# Minibinder design against a bacterial pyruvate/ketoisovalerate oxidoreductase catalytic domain-containing protein

Target sequence: MLLEEYIFAGFGGQGIMTIGQFAAYAGMIQGYDTAWIPSYGPESRGGTANCNVVISDDVIGSPHTHSPNGVIVMNAPSFDRFEPEVRKGGVLVVNTNLATQSSERSDIKAAYVPCADIALEVGNEILVSVVALGAFNALKKVVSDENMEQAIKWKIPQARKDLIDLNVRAYYAGKEYLEST

Starting binder sequence: DDDDDDDIFVVFRDDDDGELRPYRYIRRSDLRPGEVFEFELEVNGYTYRVYIVRGPDDDDGVVSLSFRRVRR

Here is the predicted structure of the unmutated complex.
Amino acid sequence: MLLEEYIFAGFGGQGIMTIGQFAAYAGMIQGYDTAWIPSYGPESRGGTANCNVVISDDVIGSPHTHSPNGVIVMNAPSFDRFEPEVRKGGVLVVNTNLATQSSERSDIKAAYVPCADIALEVGNEILVSVVALGAFNALKKVVSDENMEQAIKWKIPQARKDLIDLNVRAYYAGKEYLEST
Amino acid sequence: DDDDDDDIFVVFRDDDDGELRPYRYIRRSDLRPGEVFEFELEVNGYTYRVYIVRGPDDDDGVVSLSFRRVRR
């Protein structure tokens, strides 16, 4: 029984919604049931965004989730909101360029990744969330790298092959950062 | 302006060359508030029922996406 419940969170414009769809598409390509459910900050906090991703080897029935078992936080407000919600035994990826906090929890696996620095080295700071996704999947490994690549190719229009290449490189840059550390 | 097109791409398998590629691009503005768009899709030997759902909010309807594998 596989049940993965993720929250990806950051500012609007960081590509949070996009990487959520990459994960959901990759899970579907891999033969799982998946759901992607976006959410925007309630009060006029301006520019906050998050999404929920569910991946399961069975029918996704109840939307009830008490806590996610995988979280990406791209900034300090998202860290404050969602780090406490990570399930015991879950994973947390923190973009250290915009979030300086460290989790004090000993019951989760937290990775601290300079996603913006890595994205710039790949070619463009817009890739920041894709770097985070690569690091995240290095920890979770629920979907294969091949299926994640297909999800990127599926989501990004074929007329923009340059963006597909950049996103794939950013994904692997994030993954390799964690695998080399 | 609600033209932040977080496009929801639906990838259909191209039977002619076997490559997965977008067949149809669906944008948030293509759905009315409360509308459910659903269809079947075949990917890697699996049949999926795809649901694209726009929330009831007239102004900023949030669009969700799910893939439910058809089981026989």

All structures and binding effects here are computed predictions, not measurements.

## 1. Mutant R21Y and Y48M

With R21Y and Y48M, predicted affinity is about that of the starting design, which remains the template, the best design so far. Binder position 21 makes no lasting contact either way. Methionine at 48 still rests against target M28 and G31, but gives up the tyrosine's packing on Y32 and its hydrogen bonds to the backbone of these residues. Those bonds appear dispensable here.

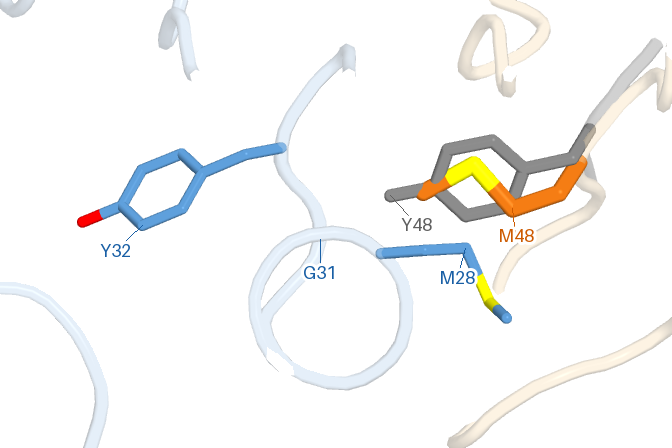
Y48M, with the old side chain in gray, the new one in orange, and target M28, G31 and Y32 in blue. Only one of the repeated predictions is pictured each time, with dashes for its possible hydrogen bonds; only those that persist from model to model count as bonds in the text.

## 2. Mutant D5L and S64T

Carrying D5L and S64T, the binder improves on the template in predicted binding, and both replacements are kept. Binder D5 has no stable partner, whereas leucine lies against target T18 and I156 and bonds through its backbone to K155. Neighboring binder D6 gains contacts with target M17 and T18, while position 64 touches target I37 as before. The new hydrophobic contact is the likelier cause, although neither replacement is tested alone.

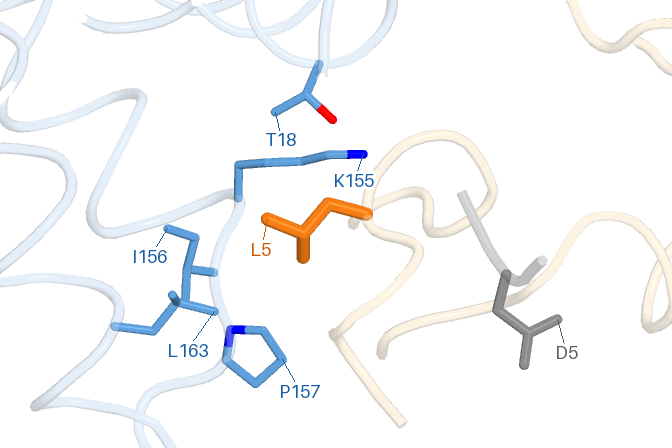
D5L near target T18, K155 and I156, with the old binder laid onto the new pose.

## 3. Mutant F12L

It would seem that F12L leaves predicted affinity higher, and this mutant becomes the template. Phenylalanine contacts target W154, while leucine reaches both W154 and target Y25. Binder L65 also gains packing against target Q21, and binder F67 against target A24 and T34. The smaller, still hydrophobic side chain may let the binder settle more closely against these aromatic rings.

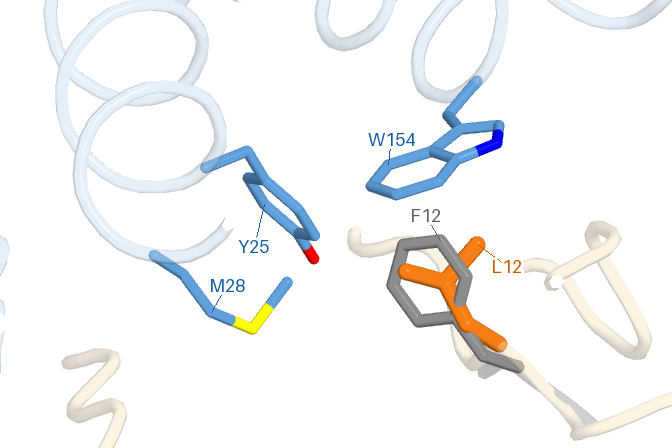
F12L beside target Y25, M28 and W154.

## 4. Mutant D2M and F9L

The D2M and F9L mutant's computed affinity decreases, so the template stands. Binder D2 only grazes target I126, while methionine packs against I126 and L163. Leucine at 9 keeps the phenylalanine's partners, target Q21 and W36, but binder D6 and L65 lose contacts with Q21. An aromatic ring may fill this site better, though either replacement could be responsible.

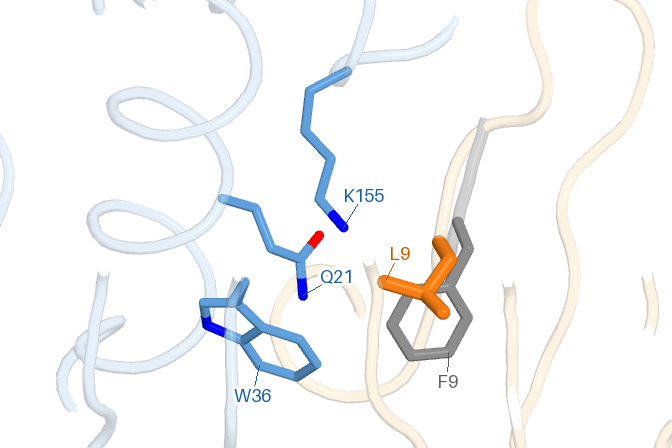
F9L beside target Q21, W36 and K155.

## 5. Mutant D7M

Carrying D7M, the binder is predicted to bind less well than the template, and the replacement is dropped. The aspartate has no persistent contact. With methionine, the backbone at 7 bonds to target Q21, while binder D6 loses its own bond to Q21 and binder F67 loses packing on target A24 and T34. This suggests that a shift in the loop can disturb contacts elsewhere.

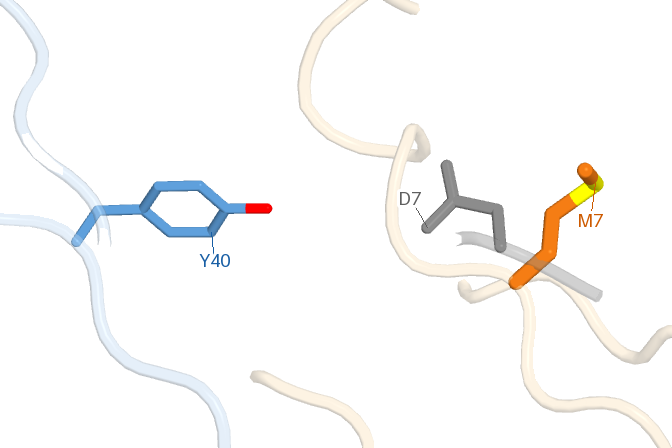
D7M shown with target Y40.

## 6. Mutant L65N

L65N appears to leave modelled affinity far lower, and the template keeps its leucine. This residue sits in the binder's fifth strand, pairs backbone to backbone with target W36, and packs against target Q21, Y25 and W36. Asparagine retains the pairing and the W36 contact but loses the rest. Strand pairing is probably insufficient without a hydrophobic side chain covering this largely aromatic patch.

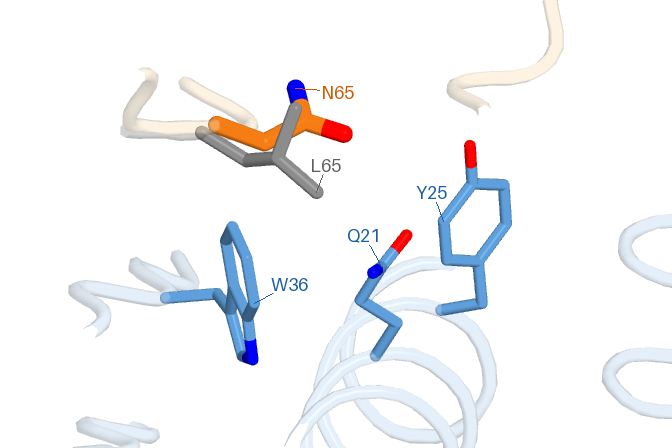
L65N beside target Q21, Y25 and W36.

## 7. Mutant L65P

The L65P mutant's predicted affinity falls sharply, and it is set aside. It cannot be placed reliably on the target, so its contacts are unknown. Proline lacks a backbone amide hydrogen and fits poorly in strands, so it plausibly disrupts the pairing with target W36 as well as removing the leucine's packing.

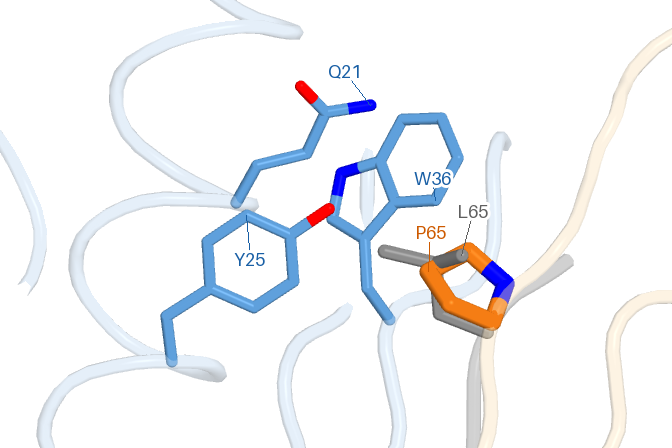
L65P shown with target Q21, Y25 and W36.

## 8. Mutant V43S

Carrying V43S, the binder is essentially unchanged in expected binding, and the template stays. Valine, in the third strand, rests on target M28 and I29, which serine only brushes. Adjacent binder N44 gains a hydrogen bond to the backbone of target Q30 and packing on G31. These gains may offset the loss, or the valine may simply contribute little.

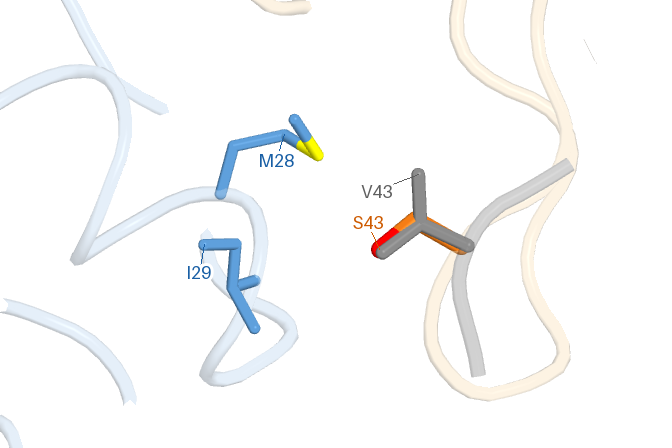
V43S beside target M28 and I29.

## 9. Mutant D6S and R71Y

It would seem that D6S and R71Y leave predicted affinity lower, and neither is kept. Serine at 6 holds on to target M17 and Q21 but loses the aspartate's hydrogen bonds with T18. Tyrosine at 71 trades a salt bridge with target D33 for packing on V59. Both replacements remove polar interactions, and either loss could explain the decline.

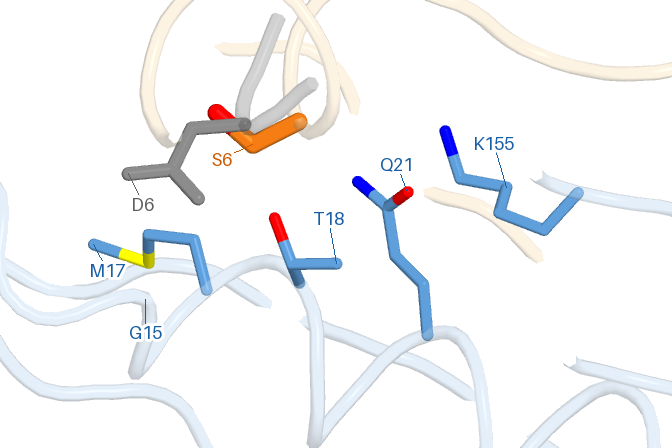
D6S among target G15, M17, T18, Q21 and K155.

## 10. Mutant V63I and R69I

With V63I and R69I, computed affinity decreases greatly, so the template is retained. No dependable bound arrangement emerges. In the template, binder V63 hardly reaches target W36 and P38, whereas binder R69 forms a salt bridge with target D33 and bonds to the backbone of G31 and D57. An isoleucine side chain can do neither, which makes R69I the likelier cause, though the extra bulk at 63 may also matter.

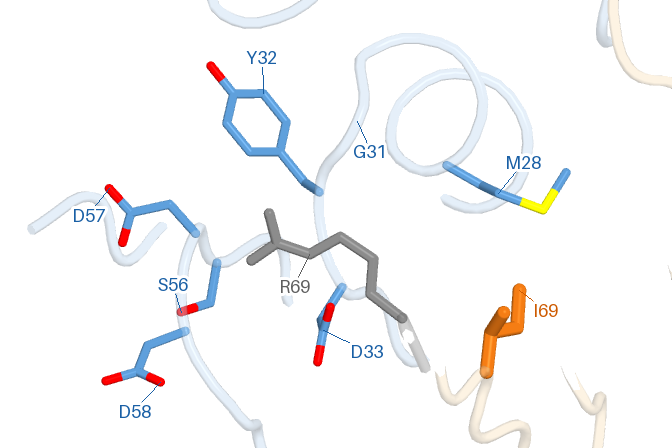
R69I near target G31, D33 and D57, with the mutant laid onto the template's pose.

## 11. Mutant D6E and F67Y

Carrying D6E and F67Y, the binder is severely impaired in predicted binding, and both are discarded. Its position on the target is uncertain, so only the old contacts offer clues. Binder F67 lies against target A24, Y25, M28 and T34, where an added hydroxyl might be buried without a partner. The longer glutamate at 6 could also upset the hydrogen bonds with target T18.

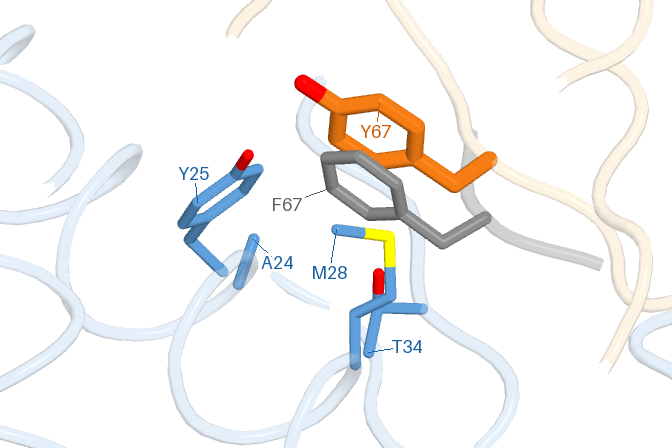
F67Y shown with target A24, Y25, M28 and T34.

## 12. Mutant L41F and R69Q

L41F and R69Q appear to leave modelled affinity far lower, and the template is unchanged. The mutant yields no trustworthy complex. Binder L41 touches target M28, where phenylalanine may be too bulky, and glutamine at 69 lacks the charge to form arginine's salt bridge with target D33. Together with mutant 10, this points to a need for arginine, although position 69 is not changed alone in either.

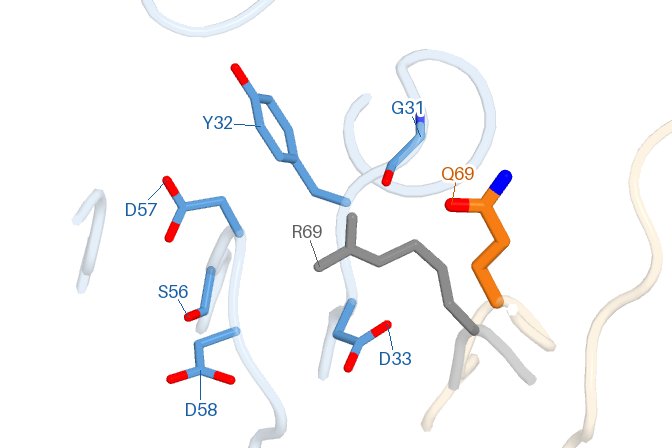
R69Q shown with target G31, D33 and D57.

## 13. Mutant V10P and V43N

The V10P and V43N mutant's predicted affinity increases, and it becomes the template. Proline at 10, in the first strand, keeps the valine's contacts with target Y25 and W154 and adds packing on K155. Asparagine at 43 gives up packing on target I29, but still touches M28 and hydrogen bonds to the backbone of both. Proline may steady the chain, and the amide may reach backbone groups that serine cannot, but their contributions are not separated.

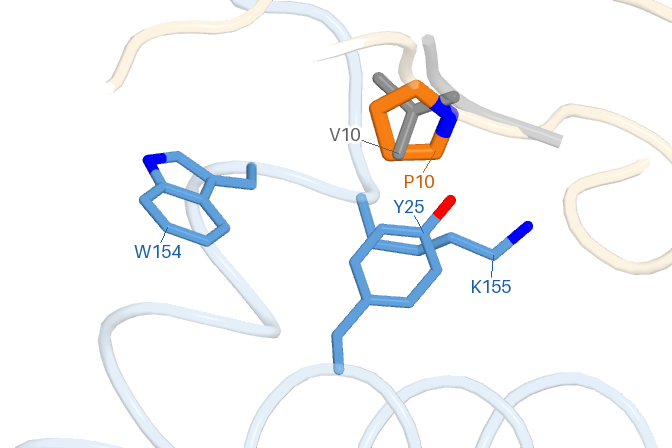
V10P beside target Y25, W154 and K155.

## 14. Mutant Y25F and D60R

Carrying Y25F and D60R, the binder roughly matches the template in expected binding, and neither replacement is adopted. Phenylalanine at binder position 25, in the second strand, stays against target P157 but loses the hydrogen bond to the backbone of W154. Binder L20 gains a backbone bond to W154, which may compensate. Binder loop position 60 has no regular contact with either charge.

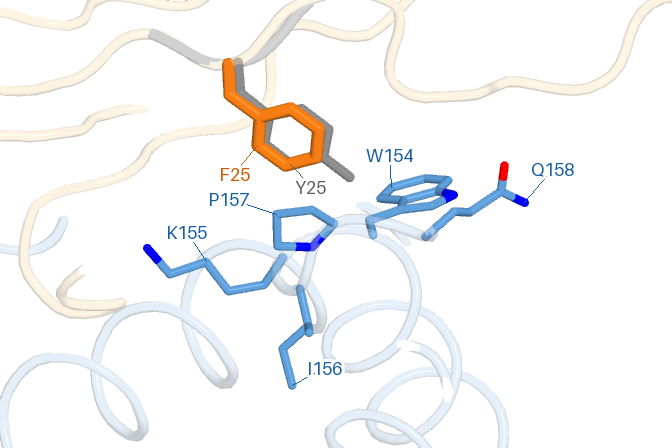
Binder Y25F beside target W154 through Q158.

## 15. Mutant R68S

It would seem that R68S leaves predicted affinity about where it was, so the template keeps arginine. Binder R68, in the fifth strand, lies against target I60 and bonds to its backbone, while serine merely skims target D33. The I60 contacts therefore appear to add little.

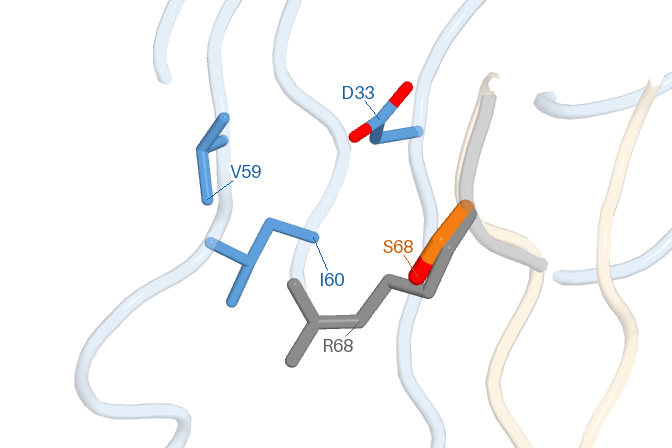
R68S near target D33, V59 and I60.

## The final design and what the target wants

The best design overall is mutant 13, which carries D5L, V10P, F12L, V43N and S64T. It is predicted to bind far better than the starting design, with a confidently modelled interface.

Final binder sequence: DDDDLDDIFPVLRDDDDGELRPYRYIRRSDLRPGEVFEFELENNGYTYRVYIVRGPDDDDGVVTLSFRRVRR

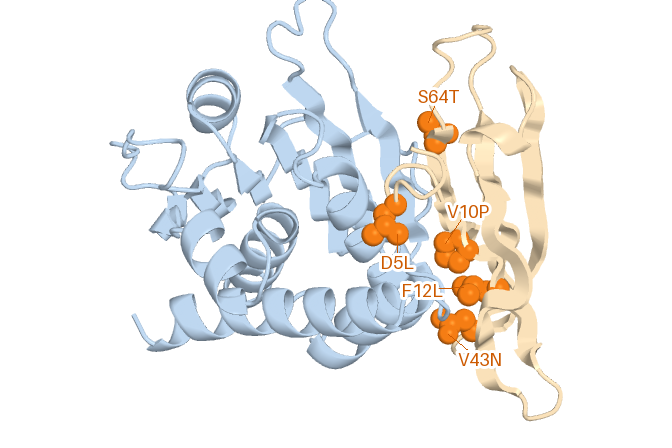
The final complex, with the target in pale blue, the binder in pale orange, and side chains that differ from the start as orange spheres.

The predictions favor a binder strand that pairs with the backbone of target T34 and W36 and sets hydrophobic side chains against the helix bearing Y25 and M28. Leucine at binder position 65 is the clearest requirement, with asparagine and proline both to be avoided. Paired replacements also suggest keeping phenylalanine at 67 and arginines at 69 and 71, the latter two facing target D33.

Near the binder's N-terminus, the predictions favor leucine over phenylalanine at 12, against target Y25 and W154, and aspartate over methionine at 7. With less certainty, they support leucine at 5 against target T18 and I156, aspartate at 6 for hydrogen bonding to T18, phenylalanine at 9 and proline at 10. Asparagine at 43, bonding to the target helix's backbone, has similarly shared support.

Binder positions 21, 25, 48, 60 and 68 tolerate the replacements tried. Elsewhere, the predictions argue against putting polar groups into the hydrophobic center of the interface, or trading away the polar contacts with target T18 and D33 for extra packing at its edge.